# Minibinder substitutions against a plant SCP domain-containing protein

The binder covered a surface of an SCP domain-containing protein from flowering plants (Mesangiospermae) that combined an exposed strand edge, nearby loops and a helix bearing both charged and hydrophobic side chains. All structures and binding outcomes here came from computation, not measurement.

Target sequence: MTFPCLACLILPLNAQDSPQDYLNAHNQARAAVGVGPMTWDNKVAAFAQNYASQRAGDCNLVHSSNRPYGENLAKSSGDLSGKDAVKLWVDEKAFYDYNSNSCAAGKQCGHYTQVVWRNSVRLGCAKVKCNNGGTFIGCNYDPPGNFVGQRPY

Starting 64-residue binder: MSKKERELLREPAVSELEAVAGIMARKSGRAGRRLRRRIERMSDEEIFRALKRYDKKYPIELAQ

Modelled complex:
Amino acid sequence: MTFPCLACLILPLNAQDSPQDYLNAHNQARAAVGVGPMTWDNKVAAFAQNYASQRAGDCNLVHSSNRPYGENLAKSSGDLSGKDAVKLWVDEKAFYDYNSNSCAAGKQCGHYTQVVWRNSVRLGCAKVKCNNGGTFIGCNYDPPGNFVGQRPY
Amino acid sequence: MSKKERELLREPAVSELEAVAGIMARKSGRAGRRLRRRIERMSDEEIFRALKRYDKKYPIELAQ
Repeated sequence: MTFPCLACLILPLNAQDSPQDYLNAHNQARAAVGVGPMTWDNKVAAFAQNYASQRAGDCNLVHSSNRPYGENLAKSSGDLSGKDAVKLWVDEKAFYDYNSNSCAAGKQCGHYTQVVWRNSVRLGCAKVKCNNGGTFIGCNYDPPGNFVGQRPY
Repeated sequence: MSKKERELLREPAVSELEAVAGIMARKSGRAGRRLRRRIERMSDEEIFRALKRYDKKYPIELAQ
């Protein structure tokens, strides 16, 4: 008698938007630079969900106001996955110079630096479908990172 | 675009094009899967050309 692999039978075809998908993408980038992993936090995630829901009507890519968290946002006209949103944030590493703690002219690096911010240890993310059919994705970070003049690690 | 700029921009461009291919695969399947397979073999110039074509169809924006 052989035991079938139950994990193989129940694996989702493609969840790409789960808490674990967001965590894995963040923690891979953090591990690459020697920074400890984040953990999922339901309170931070509830904030991200609430804000994404507020944006679903207009899908406008604007940051939340008076937030107690760091924040990375993305939107698309299509069904962008959470995993891919994080990857796009992490790719800003290509423009970031750690030694000078600066970003290449005309580029943004603040999404990457928040992802790898050592002191940000609690993560929560959400994805919503917008009324126009697009996608709005946000992640929030506790404590917040990206303090001016400080390196992320 | 200089060779140095293309080398710097390739990885972000590949990631964006792969995200577009994922969007397409979740919508209609065949075209997105076909694009995904082609990305692995594209030159720098092919990547940037493909991204220019598909960015109009499936724009992705990140907040500053």

In the starting model, the binder's first helix lay along the target from Gly78 to Phe95. A short C-terminal strand, binder residues 60–63, paired with the target strand spanning Leu73 to Ser76. Every substitution was made in the binder, on the best design so far, called the template.

## 1. Glu11→Tyr/Ala19→Val

The complex bearing Glu11→Tyr/Ala19→Val was predicted to be about as tight as the starting one. In the first helix, Tyr11 replaced a like-charge approach to target Asp91 with a hydrogen bond, and Val19 reached beyond target Asp84 to Leu88. Binder Glu16 also gained packing on that leucine, but binder Leu8, Pro12 and Ser15 lost packing on target Ala94, Asp91 and Lys87, respectively. Gains and losses may have cancelled, and the template was unchanged.

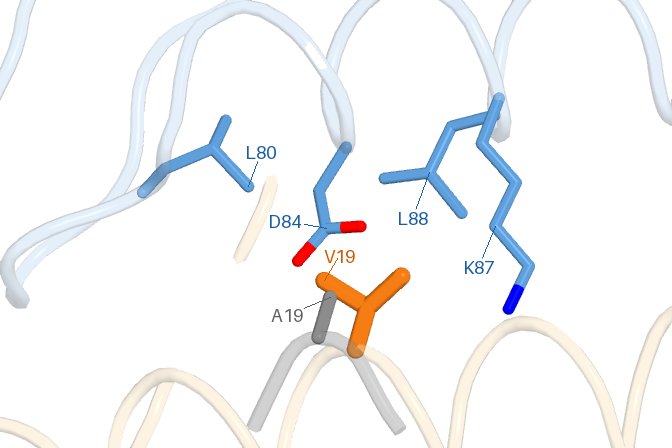
Ala19→Val near target Leu80, Asp84, Lys87 and Leu88, with the old side chain gray, the new one orange and target residues blue. In every panel, a dashed line is a polar contact in that particular model; the discussion ignores those that don't recur across predictions.

## 2. Glu16→Gln

The modelled interaction of the Glu16→Gln variant kept roughly the template's strength. Both side chains only grazed target Leu88 from the first helix, and binder Leu8 lost contact with target Phe95. The charge at this marginal position seemed to matter little, and the substitution was not kept.

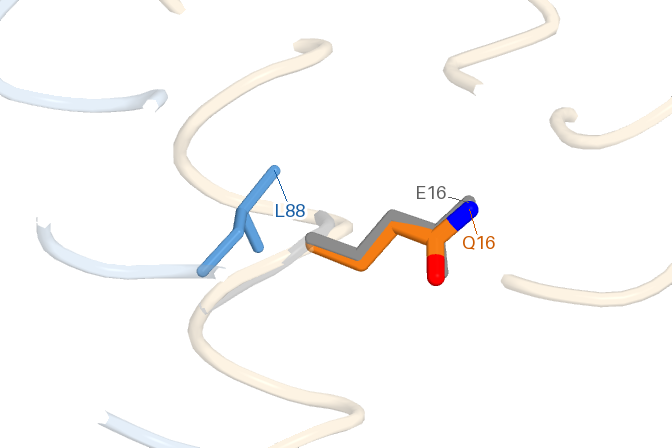
Glu16→Gln beside target Leu88.

## 3. Glu61→Ala

Glu61→Ala made the binder far less sticky toward the target in the prediction. In the binder's strand, Glu61 had paired backbone to backbone with target Lys75 and packed against it. With alanine, no reliable pose emerged. Alanine can make the same backbone bonds, so the long acidic side chain probably helped hold the strand beside the lysine.

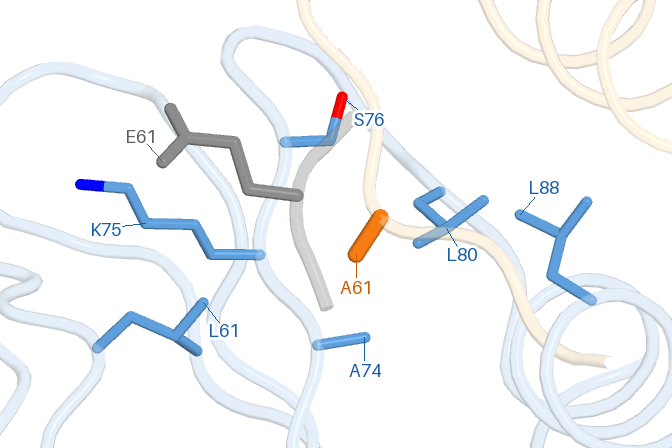
Glu61→Ala laid onto the earlier design's pose, near target Leu61, Ala74, Lys75 and Ser76.

## 4. Glu61→His

The computed affinity of the Glu61→His variant was far below the template's. Again the model could not place the binder with confidence. Histidine offered bulk and polarity but no negative charge, suggesting that size alone was not enough opposite target Lys75. Glu61 stayed.

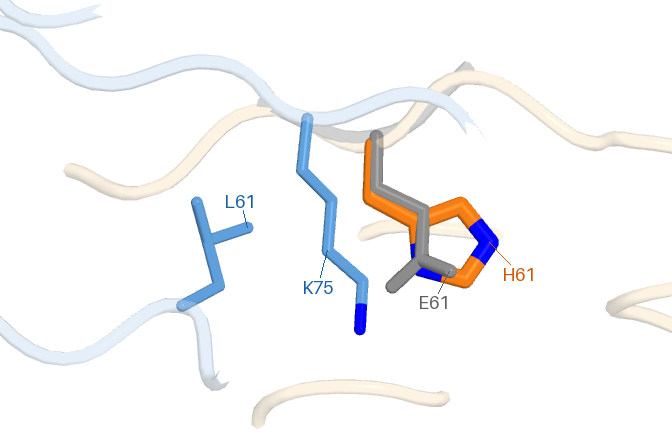
Glu61→His near target Leu61 and Lys75.

## 5. Ser15→Tyr/Gln64→Ser

With Ser15→Tyr/Gln64→Ser, the complex was expected to be much looser than with the template. Ser15, in the first helix, had hydrogen-bonded to target Lys87 and Asp91, whereas tyrosine only packed on Asp91. At the binder's C-terminus, Ser64 kept the backbone bond to target His63, added one to His111, and traded packing on Gln108 for Gly110 and His111. Binder Leu8 also left target Ala94 and Phe95. A bulky ring may have disturbed the helix's polar anchor, but the pair did not isolate a cause and was dropped.

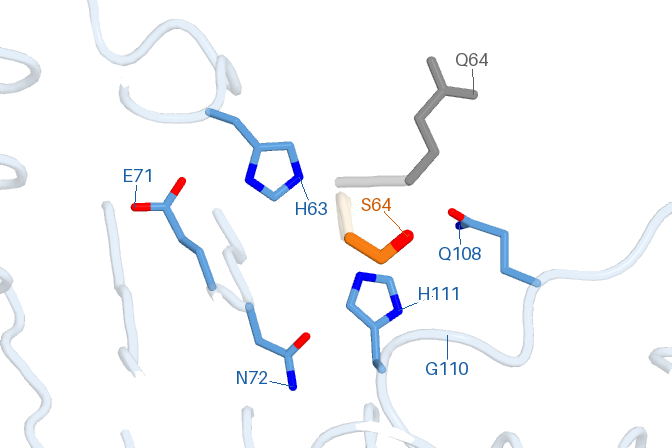
Gln64→Ser near target His63, Gln108, Gly110 and His111.

## 6. Lys57→Arg

The interaction made by the Lys57→Arg variant held about the same predicted strength. This third-helix position stayed positive and only brushed target Ser77, while binder Pro59 lost its packing on that serine. The conservative swap at the rim was not adopted.

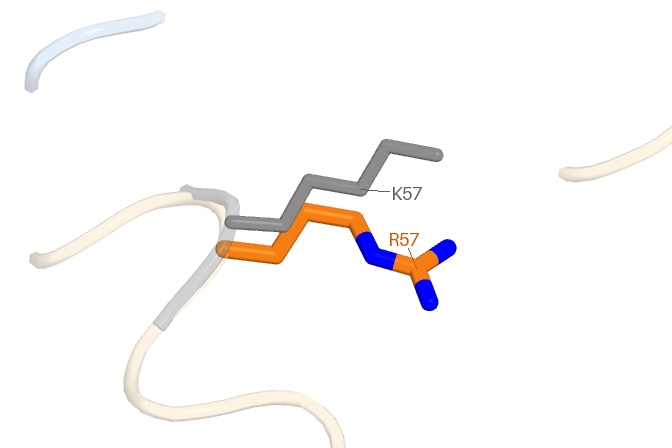
Lys57→Arg, with no target residue close enough to be drawn.

## 7. Leu62→Ile

In the model, Leu62→Ile left the binder far less sticky. Leu62 had reached from the strand to target Ala74, Leu88 and Trp89. Isoleucine kept Ala74 and Trp89 but met His111 in place of Leu88. Branching closer to the backbone probably gave it the wrong shape for this hydrophobic patch, despite its equal size, and leucine remained.

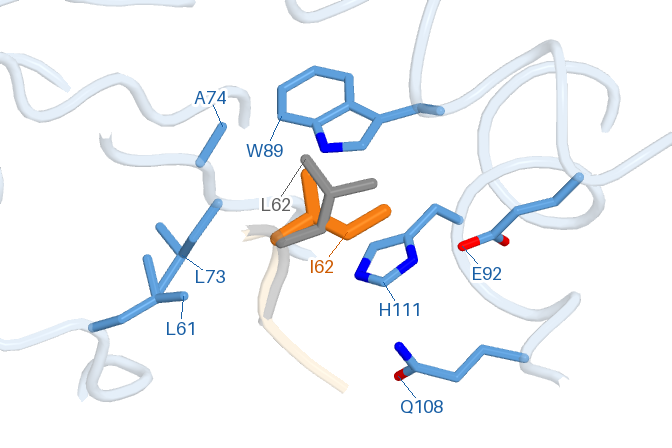
Leu62→Ile among target Leu73, Ala74, Trp89 and His111.

## 8. Glu11→Ser

Predicted affinity was lower for the Glu11→Ser variant than for the template. Serine removed the like charge near target Asp91 but scarcely reached it, and binder Pro12 lost its packing there. Since tyrosine had been tolerated in a pair, a larger side chain, or one better suited to a helix, may have mattered more than relieving repulsion. Glu11 was retained.

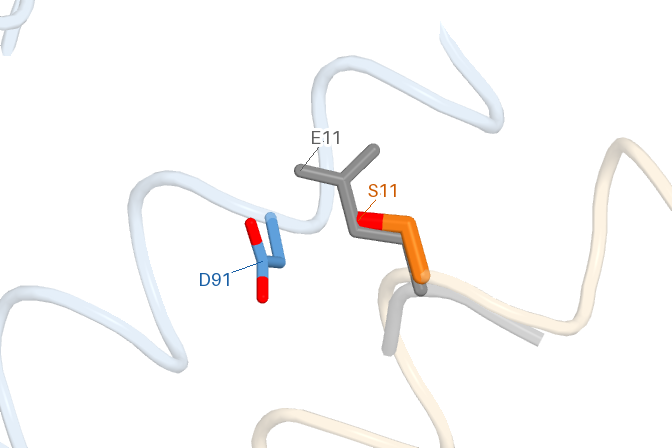
Glu11→Ser beside target Asp91.

## 9. Glu16→Tyr

The complex bearing Glu16→Tyr was predicted to be tighter, and this variant became the template. Like glutamate, tyrosine made only glancing contact with target Leu88, so the contacts did not explain the gain. Charge removal alone seemed an unlikely cause, because glutamine had made no difference.

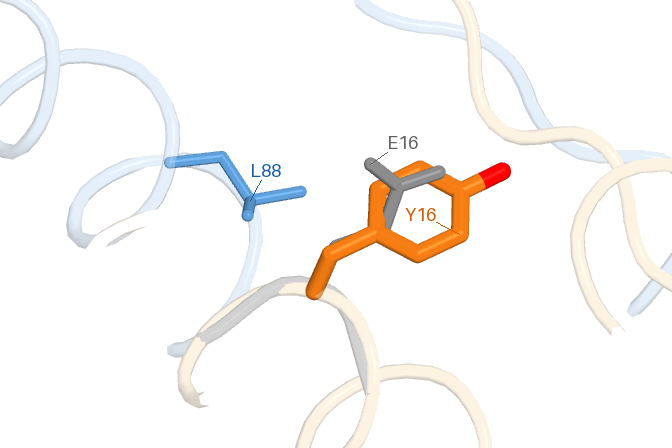
Glu16→Tyr beside target Leu88.

## 10. Ile60→Gln/Glu61→Arg

The modelled interaction of the Ile60→Gln/Glu61→Arg variant lost strength against the template, and the binder took a different pose. Ile60 had packed on target Leu80 and Leu88, but Gln60 lay against Pro144 and Phe147. Arg61 formed backbone bonds with target Asn146 instead of Lys75. Losing a hydrophobic anchor or placing a positive charge by the lysine could each have displaced the strand. Neither substitution was kept.

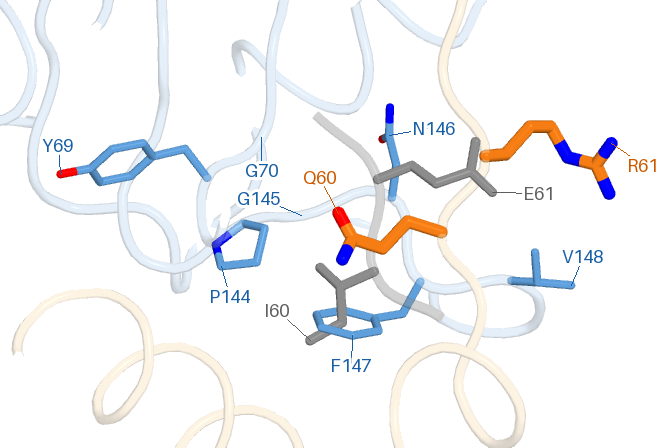
Ile60→Gln/Glu61→Arg near target Pro144, Asn146 and Phe147, with the old binder laid onto the new pose.

## 11. Leu9→Tyr

Leu9→Tyr rendered the binder stickier in the prediction and was carried forward alongside Tyr16. Both leucine and tyrosine packed on target Phe95 from the early part of the first helix. With the partner unchanged, a plausible explanation was that an aromatic ring fitted better against the phenylalanine.

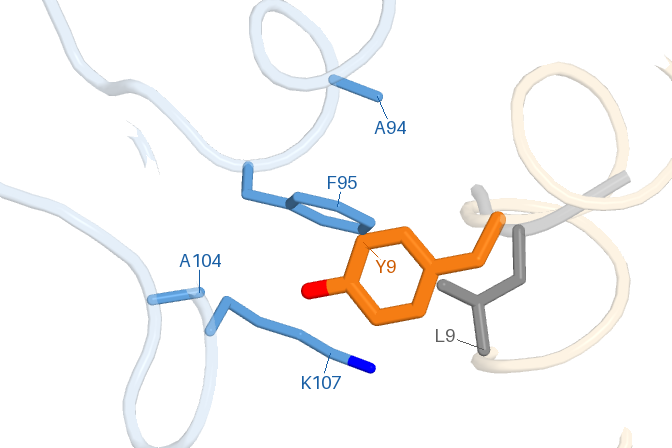
Leu9→Tyr near target Ala94, Phe95, Ala104 and Lys107.

## 12. Leu62→Phe

The Leu62→Phe variant's computed affinity was about the same as the template's. Phenylalanine preserved the packing on target Ala74, Trp89 and Leu88, the last of which isoleucine had lost. Elsewhere, binder Pro12 gained packing on target Asp91, binder Glu11 moved away from that aspartate, and binder Gln64 lost a backbone bond to target Gln108. The patch apparently accepted a larger side chain without rewarding it, so Leu62 stayed.

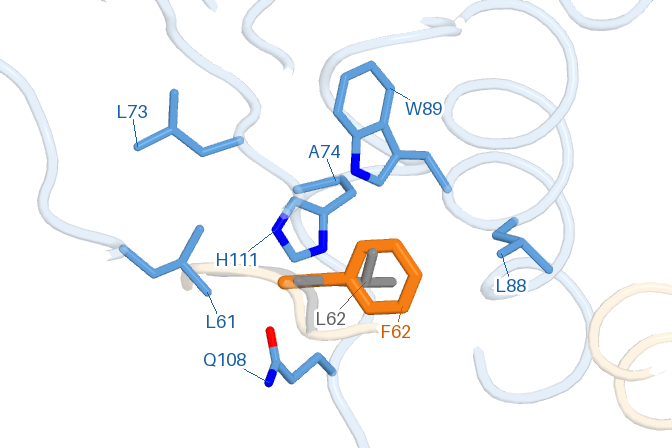
Leu62→Phe among target Ala74, Leu88 and Trp89.

## 13. Pro12→Ala

With Pro12→Ala, the modelled complex was looser than with the template. Proline had packed from the first helix on target Ala94 and Phe95, while alanine touched only Asp91. Binder Leu8 and Tyr16 gained packing on target Ala94 and Leu88, respectively, but binder Pro59 lost its backbone bond and packing with target Ser77. Alanine was perhaps too small to cover the nonpolar surface, and it was discarded.

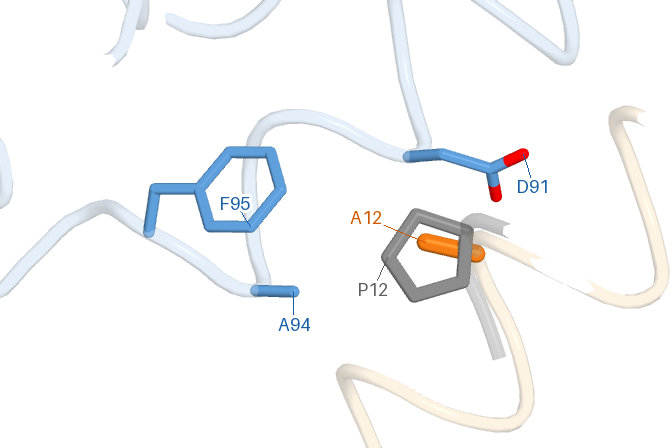
Pro12→Ala near target Asp91, Ala94 and Phe95.

## 14. Ser15→Asn/Asp55→Arg

The interaction made by the Ser15→Asn/Asp55→Arg variant gained predicted strength, and both substitutions entered the template. Asn15 kept serine's packing on target Lys87 and hydrogen bond to Asp91, and added packing on Asp91. Position 55, in the third helix, had no stable target contact before or after. Binder Pro12 shifted from target Phe95 to Asp91, while binder Gln64 gained packing on target Gly110 and lost a backbone bond to Gln108. A neutral amide plausibly suited the oppositely charged lysine and aspartate, but an indirect effect of Arg55 could not be excluded.

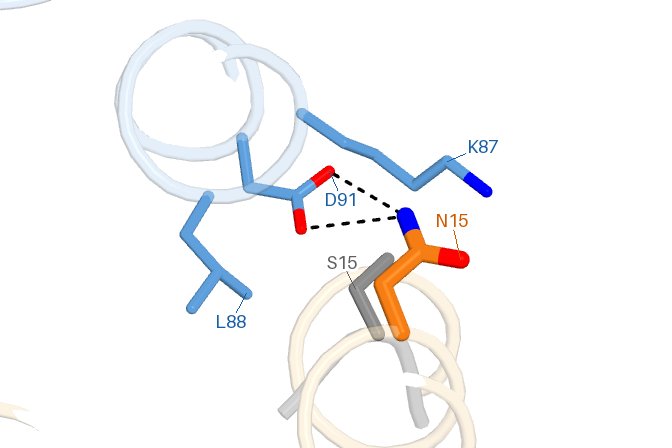
Ser15→Asn near target Lys87, Leu88 and Asp91.

## 15. Pro12→Val

Pro12→Val was predicted to make the binder neither more nor less sticky. Valine kept the packing on target Asp91 and exchanged Ala94 for Phe95. Binder Tyr9 lost contact with target Ala94, and binder Glu11 drew away from Asp91. Set beside the alanine result, this suggested that nonpolar bulk mattered more than proline's ring. The template kept Pro12.

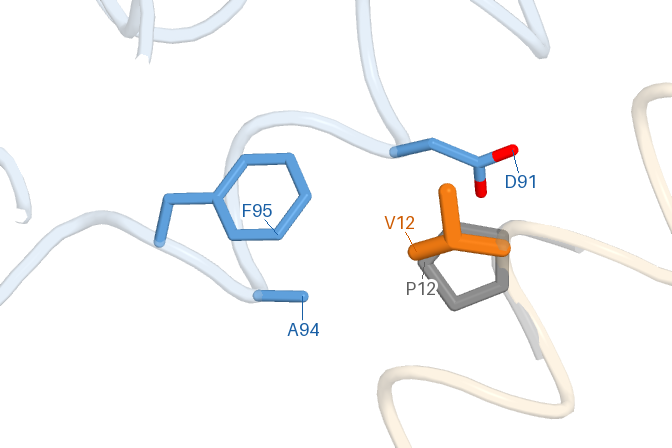
Pro12→Val near target Asp91, Ala94 and Phe95.

## 16. Gln64→Met

The expected affinity of the Gln64→Met variant roughly matched the template's. Methionine lost packing on target Gln108 but retained the backbone bonds to His63 and His111 and the packing on Gly110 and His111. The binder's terminus seemed to rely mainly on its backbone, and the substitution was not taken up.

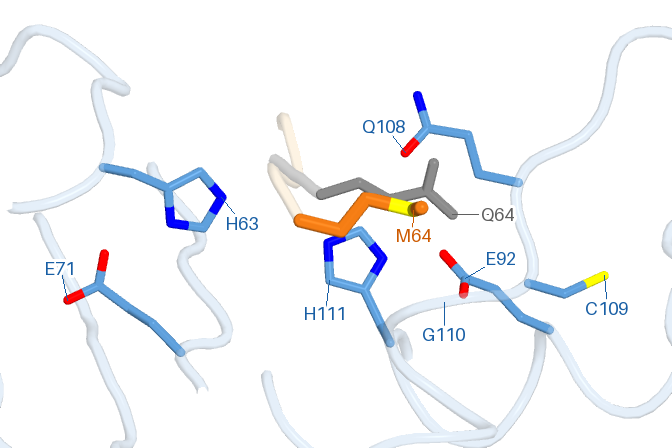
Gln64→Met near target His63, Gln108, Gly110 and His111.

## 17. Asn15→Lys

The complex bearing Asn15→Lys was computed to be far looser than the template's. Lysine still packed on target Asp91 but lost the hydrogen bond to it and the packing on Lys87. Binder Gln64 also lost contact with target Gly110. Although lysine might have paired with the aspartate, it was probably too long or was repelled by target Lys87. Asn15 remained.

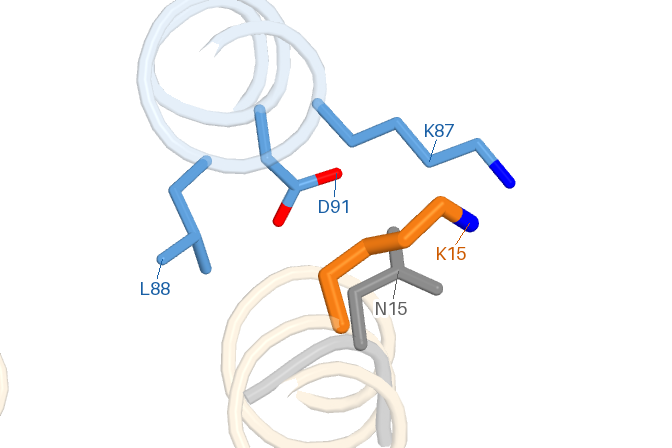
Asn15→Lys near target Lys87, Leu88 and Asp91.

## The resulting design and the target's preferences

The best design was variant 14, carrying Leu9→Tyr/Ser15→Asn/Glu16→Tyr/Asp55→Arg. Its interface was modelled with confidence, and its predicted binding was far stronger than the starting design's.

Final binder: MSKKERELYREPAVNYLEAVAGIMARKSGRAGRRLRRRIERMSDEEIFRALKRYRKKYPIELAQ

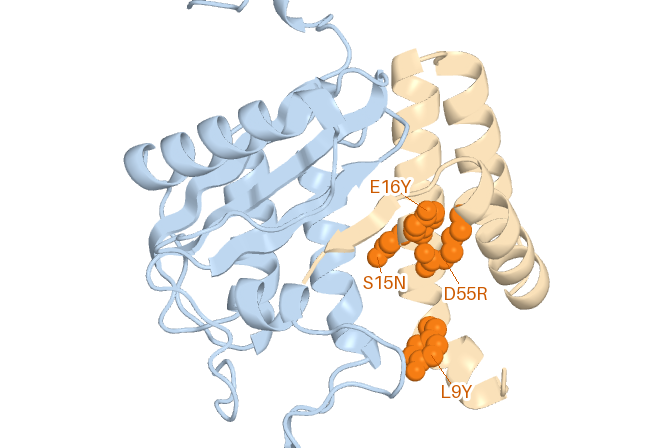
The whole final complex, with the target pale blue, the binder pale orange and side chains that differ from the start as orange spheres.

Along the binder's strand, the predictions favored glutamate at 61 opposite target Lys75, and leucine or phenylalanine at 62 against target Ala74, Leu88 and Trp89. The final pose also used binder Ile60 on target Leu80 and Leu88, and backbone bonds from binder Pro59, Ala63 and Gln64.

Along the first helix, they favored tyrosine at 9 against target Phe95, proline or valine at 12, and a compact, neutral hydrogen-bonding residue at 15 between target Lys87 and Asp91. Tyrosine at 16 helped for unclear reasons. Binder Ile23 on target Leu80 and the salt bridge from binder Arg26 to target Asp79 were present at both start and finish but went untested.

The predictions argued against replacing binder Glu61, putting isoleucine at 62, shrinking 11 to serine or 12 to alanine, and placing lysine, or possibly tyrosine, at 15.